A tryptophan on one helix of the Paenibacillus protein FliT marks one end of the site considered here, a strip of aromatic and aliphatic side chains bordered by charged ones. Its partner is a helical minibinder of 70 residues. All structures and binding outcomes described here are computed, not measured.

The target sequence is: MISTGTFERQWMDDYLDLLNYARQIGDNAWQQEIINTMNDAKHRMEQESLERRREELWQQFDAINAKMLELYRQLRETENASIAERLSEEVWELKTRRIEIGRQLYAIR

The starting binder is: MSAEELAEIVVEAIRMAVSPGNNRSARNFINLLFTDYLEPEDRKEVAEAIRKEVPLSPELEELLKKVLSQ

Backbone model:
């Protein structure tokens, strides 16, 4: 299985070899074309990585929301004060985690 | 735990999803909530809380109408 990081390393190594050859034969226009291609590819890969991170954060957000609904269902059904207190603490912890996910989503927008 | 407390959690979740423009998460959460977790007698109160606190797109407003009619 090839991960994104492994693919990026092999892709860059291949282009560095081409750049070295273009330098060896003195082809300045080709050197610049190779550099532009590498920069465009790097930018595209960075954008894809950000999109994957954003999707991962949204999945965590959705999972937290579903968990909170289940905890509230359990809170409505329990008559045991100790269980209710523990469930309420868990909801508070999830609220805190949800806020942190929101901060991370904002930071990478 | 009251419907008011549930509405608070729901409103904040939807607001956090809608603010960066992720209507997919907001839509999924509304469907989950109204289908699986809300008692029929609580649906109107929670929907009004969402409308009051969150600026809803036409898409999300139509979804609320749909889940309330079921």
């Amino acid at each position: 299985m090839i991960s994104t990081g492994t693919f990026e390393r092999q892709w860059m190594d291949d282009y560095l070899d081409l750049l070295n050859y273009a330098r060896q034969i003195g082809d300045n226009a080709w050197q610049q074309e190779i550099i532009n291609t590498m920069n465009d590819a790097k930018h595209r890969m960075e954008q894809e990585s950000l999109e994957r991170r954003r999707e991962e954060l949204w999945q965590q957000f959705d999972a937290i929301n579903a968990k909170m609904l289940e905890l509230y269902r359990q809170l409505r059904e329990t008559e045991n004060a100790s269980i209710a207190e523990r469930l309420s603490e868990e909801v508070w912890e999830l609220k805190t985690r949800r806020i942190e996910i929101g901060r991370q989503l904002y930071a990478i927008r | 735990m009251s419907a008011e407390e549930l509405a608070e959690i729901v409103v904040e979740a939807i607001r956090m999803a809608v603010s960066p423009g992720n209507n997919r998460s907001a839509r999924n959460f509304i469907n989950l909530l109204f289908t699986d977790y809300l008692e029929p007698e609580d649906r109107k109160e929670v929907a009004e809380a969402i409308r009051k606190e969150v600026p809803l797109s036409p898409e999300l407003e139509e979804l609320l109408k749909k889940v309330l009619s079921q």

The binder's first two helices lie along the strip, which runs from the target's Trp58 and Phe61 past Leu69 to Tyr72. Each variant is made from, and compared with, the best design so far, called the parent.

Glu12Met replaces a glutamate in the binder's first helix that rests against the target's Arg98. The change is predicted to hurt binding severely. No reliable bound arrangement emerges. Methionine keeps a long side chain but has no charge, so the loss of an acid beside the arginine is a plausible cause.

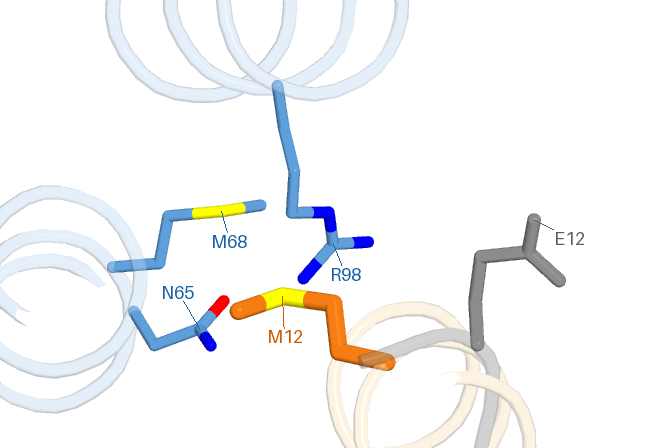
Glu12Met is laid onto the parent's pose near target Asn65, Met68 and Arg98, with the old side chain gray, the new one orange and target residues blue. Only one of the repeated predictions is pictured each time, with dashes for its possible hydrogen bonds; the text counts only contacts that most of the models share.

Ala17Leu enlarges a first-helix residue that sits against the target's Trp58 and Phe61. The modelled complex appears far less stable than the parent's, and the binder cannot be placed with confidence. The space beside these rings probably admits a methyl group but not a leucine.

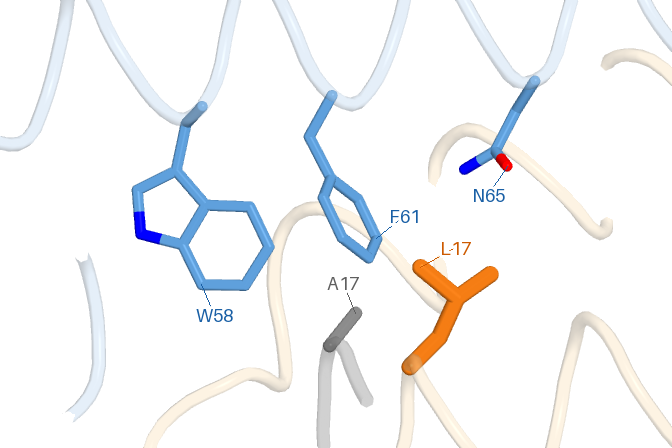
Ala17Leu is shown with target Trp58, Phe61 and Asn65.

Asp36Trp alters a second-helix residue with no steady target contact. After the change, predicted affinity is lower. The tryptophan finds no lasting partner either, while binder Ile9 loses contact with target Lys95, and binder Tyr37 with target Arg73. The bulky ring may disturb the fit indirectly.

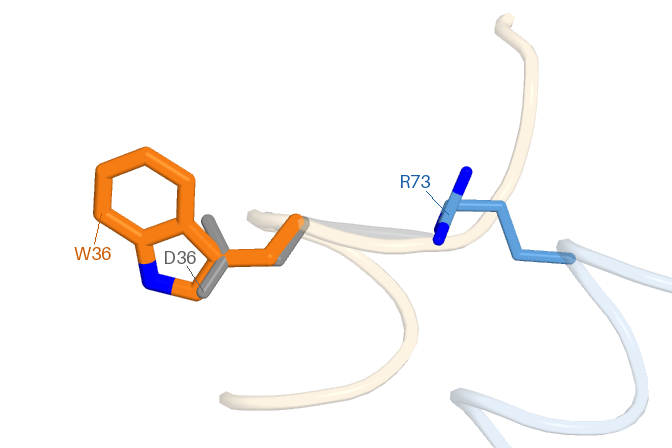
Asp36Trp is shown with target Arg73.

Leu33Gln puts an amide where a second-helix leucine meets the target's Leu69. Its computed affinity comes out far behind the parent's, with no dependable binding mode. A polar group is presumably costly to bury against that leucine, which offers it no side-chain hydrogen bond.

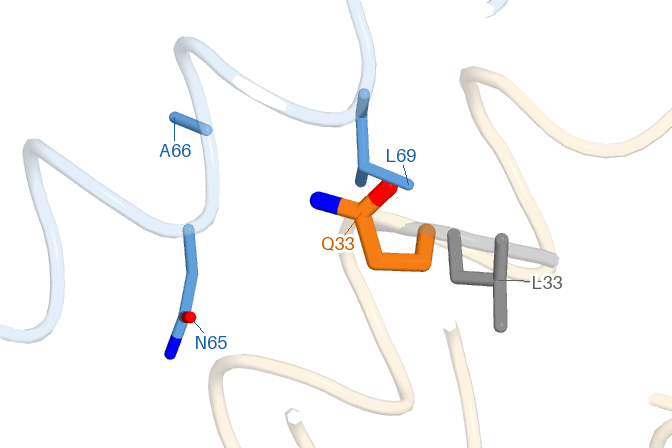
Leu33Gln is laid onto the parent's pose beside target Asn65, Ala66 and Leu69.

Glu5Asp shortens a first-helix acid that makes no persistent contact with the target. In the prediction, this seems to help binding, and the variant becomes the parent. The aspartate also lacks a steady partner, so the contacts do not explain the gain.

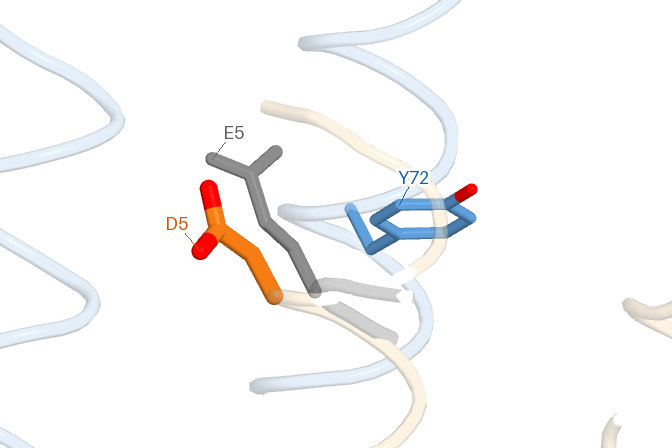
Glu5Asp is shown with target Tyr72.

Met16Ser trims a first-helix side chain that lies against the target's Phe61 and Arg98. Carrying it, the complex is predicted to be much less stable. The binder's position becomes uncertain, probably because serine is too short to cover the ring and the arginine's hydrocarbon stem.

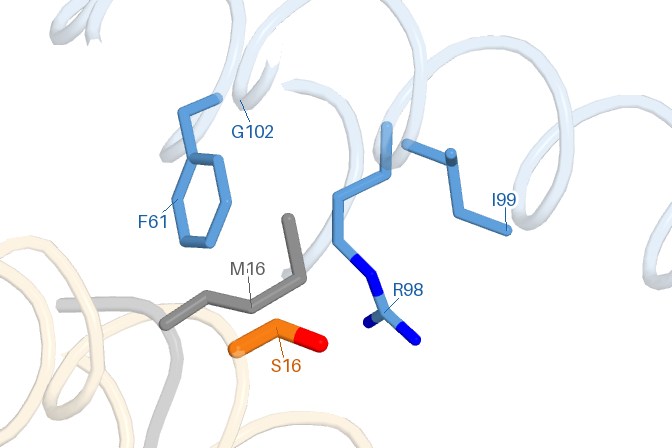
Met16Ser is shown with target Phe61, Arg98, Ile99 and Gly102.

Leu32Arg replaces a second-helix leucine that covers the target's Ala66 and Leu69. Expected affinity is far lower, and no convincing complex forms in the model. A long, charged side chain is likely a poor match for this nonpolar patch.

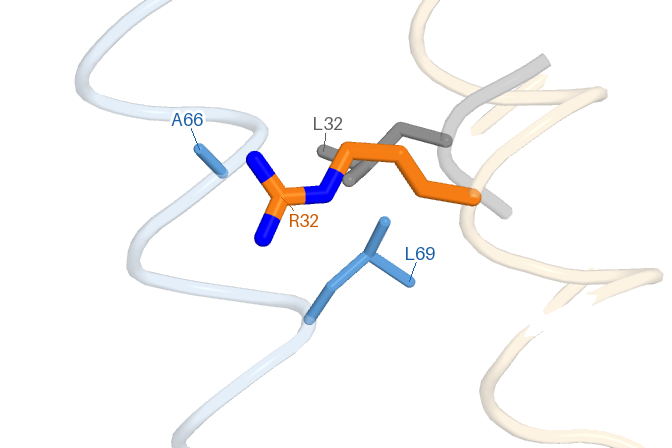
Leu32Arg is shown with target Ala66 and Leu69.

Ala13Leu enlarges a first-helix alanine that only grazes the target's Phe61, Asn65 and Arg98. The variant falls far behind the parent in predicted affinity and has no well-defined placement. Light contact need not mean spare room: the alanine may be what lets the helices approach closely.

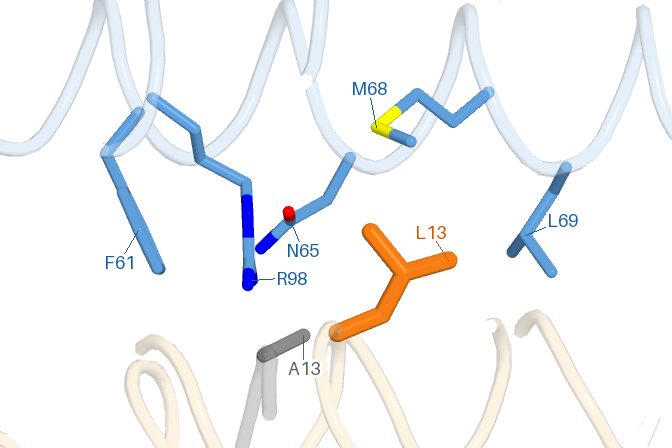
Ala13Leu is shown with target Phe61, Asn65, Met68, Leu69 and Arg98.

Ala13Ser adds just a hydroxyl to the same lightly touching alanine. This seems to hurt modelled binding. The serine forms hydrogen bonds with target Asn65 and Arg98, and binder Asp42 gains a salt bridge to target Arg76 relative to the parent, but binder Ile9 leaves target Met68. The new bonds may not repay the lost packing and the cost of stripping water from the hydroxyl.

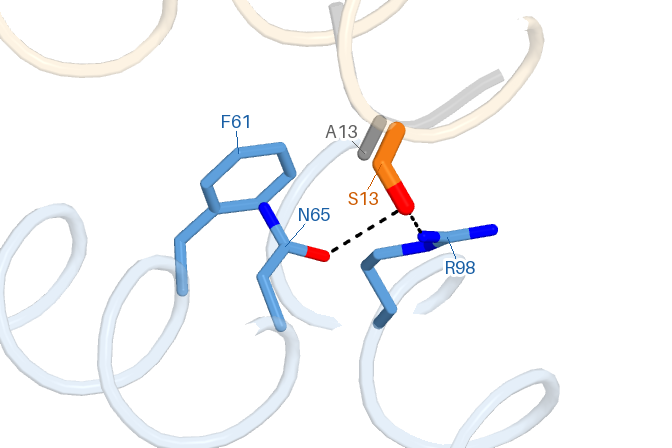
Ala13Ser is shown with target Phe61, Asn65 and Arg98.

Met16Leu exchanges the methionine on the target's Phe61 and Arg98 for a branched side chain of similar size. The computed complex appears less stable than the parent's. Leucine keeps both partners, and binder Glu39 comes to touch target Arg76. The flexible, unbranched methionine probably follows this surface more closely.

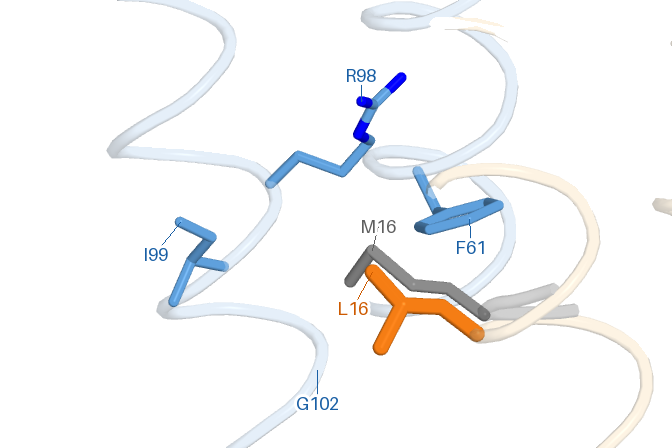
Met16Leu is shown with target Phe61, Arg98, Ile99 and Gly102.

Ile9Met changes a first-helix residue that, in the parent, contacts the target's Met68. Predicted affinity is higher, and the change is carried forward with Glu5Asp. Methionine reaches target Leu69 as well as Met68, and binder Glu12 gains a salt bridge to target Arg98. The longer side chain seems to seat the helix better on the hydrophobic strip.

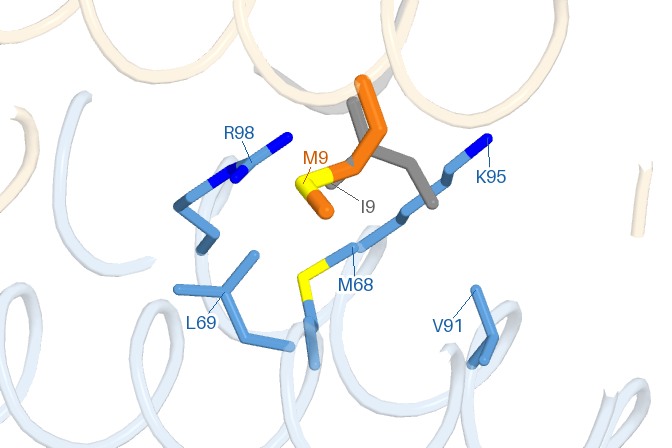
Ile9Met is shown with target Met68, Leu69, Val91, Lys95 and Arg98.

Met16Gln substitutes a polar side chain of similar length for the methionine touching target Phe61 and Arg98. Its modelled affinity comes out behind the new parent's. Glutamine still rests on Phe61 but meets Arg98 through a hydrogen bond, which is apparently worth less than the nonpolar contact it replaces.

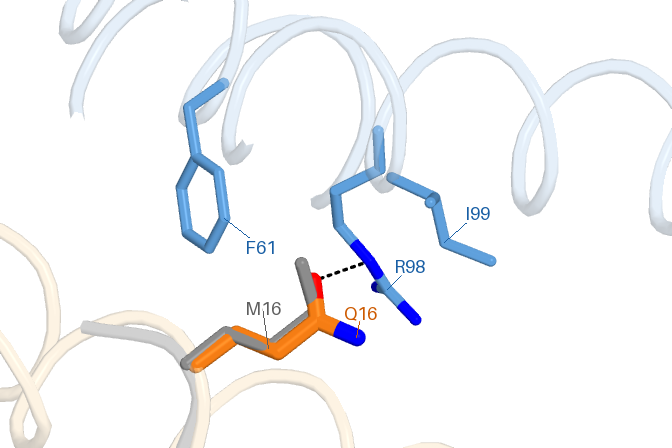
Met16Gln is shown with target Phe61, Arg98 and Ile99.

Met16Glu places an acid at the same position, where methionine spans target Phe61 and Arg98. It is predicted to weaken binding greatly. Glutamate retains only Phe61 and forms no salt bridge with the arginine, while binder Tyr37 loses a hydrogen bond to target Glu70. An unpaired charge against an aromatic ring is the likely penalty.

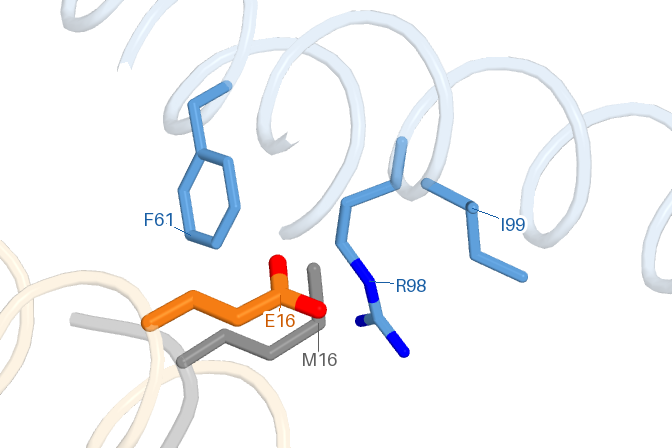
Met16Glu is shown with target Phe61, Arg98 and Ile99.

Ser25Thr adds a methyl group to a second-helix serine that touches the target's Trp58 and Phe61 and hydrogen-bonds to its Asp62. The modelled complex appears more stable, and this variant becomes the parent. Threonine keeps both aromatic contacts but drops the hydrogen bond. Binder Ala17 also loses touch with target Phe61, and binder Tyr37 loses its hydrogen bond to target Glu70. A snugger fit of the methyl against the rings may outweigh these losses, though the contacts alone do not account for the gain.

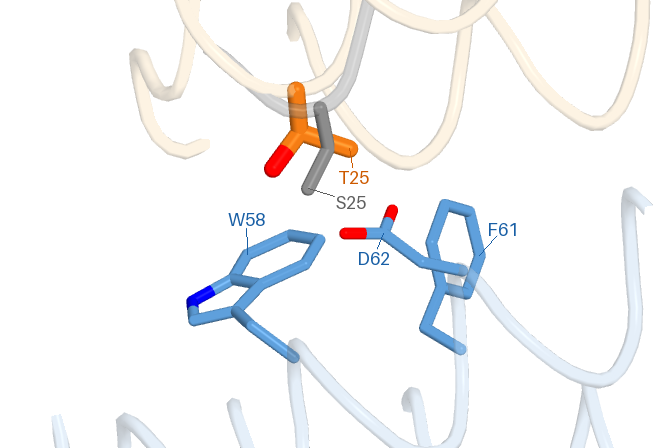
Ser25Thr is shown with target Trp58, Phe61 and Asp62.

Met16Ile introduces a branch near the backbone where methionine meets target Phe61 and Arg98. After the change, computed affinity is lower. Both contacts persist, binder Met9 gains a backbone hydrogen bond to target Arg98, and binder Ala17 regains target Phe61. As with leucine, a poorer match in shape may matter more than which residues touch.

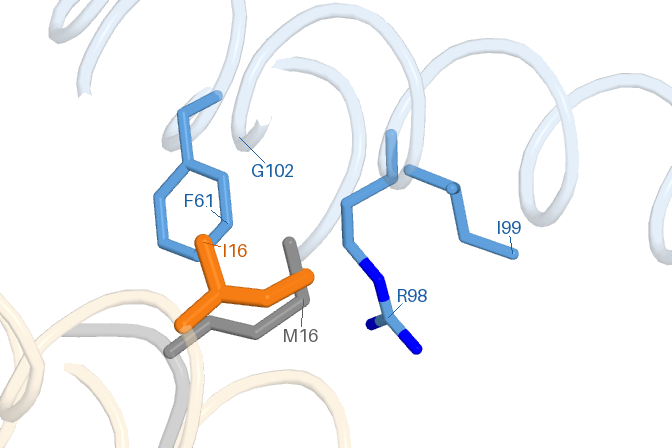
Met16Ile is shown with target Phe61, Arg98, Ile99 and Gly102.

Met16Phe sets an aromatic ring in place of that methionine beside target Phe61 and Arg98. In predicted affinity, it trails the parent by a wide margin. The ring contacts target Trp58, Phe61 and Gly102 but leaves Arg98, and binder Met9 loses target Leu69. Its rigid bulk probably shifts the first helix out of its preferred fit.

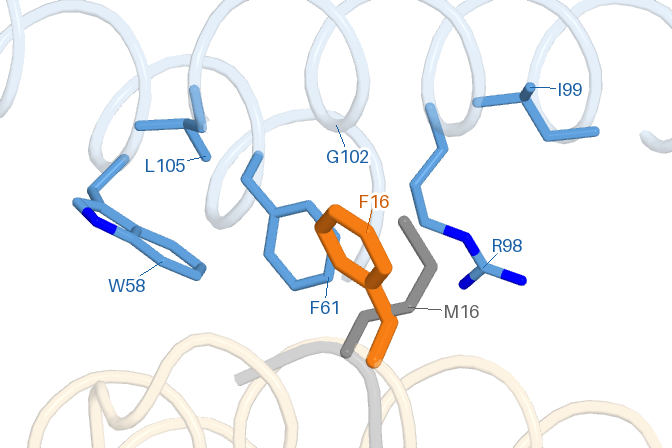
Met16Phe is shown with target Trp58, Phe61, Arg98, Ile99, Gly102 and Leu105.

Leu6Lys puts a charge where a first-helix leucine leans on the target's Tyr72. The prediction suggests that this hurts binding. The binder adopts a different pose, with the lysine just brushing target Asp62. The leucine may therefore help hold the binder in register along the strip.

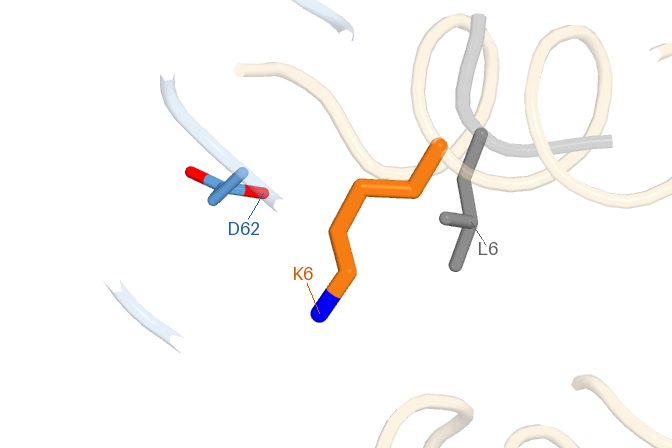
Leu6Lys is shown near target Asp62, with the parent laid onto the variant's pose.

The best design overall is Glu5Asp/Ile9Met/Ser25Thr. It is predicted to bind far better than the starting binder, and its interface is modelled with confidence.

Its sequence is: MSAEDLAEMVVEAIRMAVSPGNNRTARNFINLLFTDYLEPEDRKEVAEAIRKEVPLSPELEELLKKVLSQ

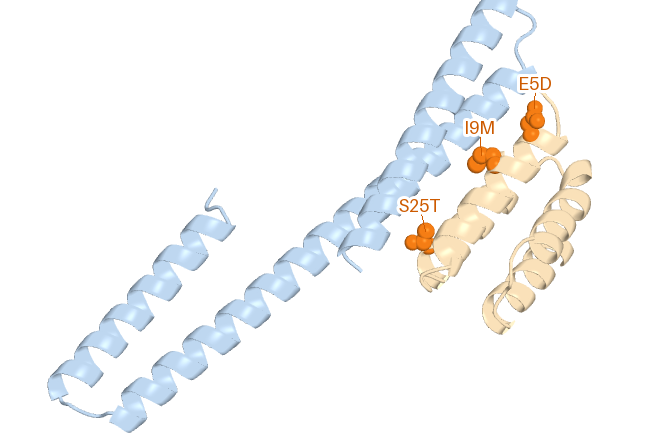
The whole final complex shows the target in pale blue and the binder in pale orange, with side chains that differ from the start as orange spheres.

Against this target, the predictions favor a closely fitted nonpolar face with acids at its edge. Binder Met9, Phe29, Leu32, Leu33 and Tyr37 surround the target's Leu69, while binder Met1 and Leu6 cover its Tyr72. Flexible methionine is preferred to isoleucine at binder position 9, and to every replacement tried at position 16, where it spans target Phe61 and Arg98. Threonine suits position 25 beside target Trp58 and Phe61. At the rim, binder Glu12 and Asp42 pair with target Arg98 and Arg76 respectively, and aspartate is favored at position 5 without an evident contact.

The predictions argue against enlarging the binder's alanines at 13 and 17, placing polar or charged groups at 6, 16, 32 or 33, exchanging the acid at 12 for methionine, or adding tryptophan at 36. Within this interface, they favor a side chain that fits the nonpolar surface over one that merely adds a hydrogen bond.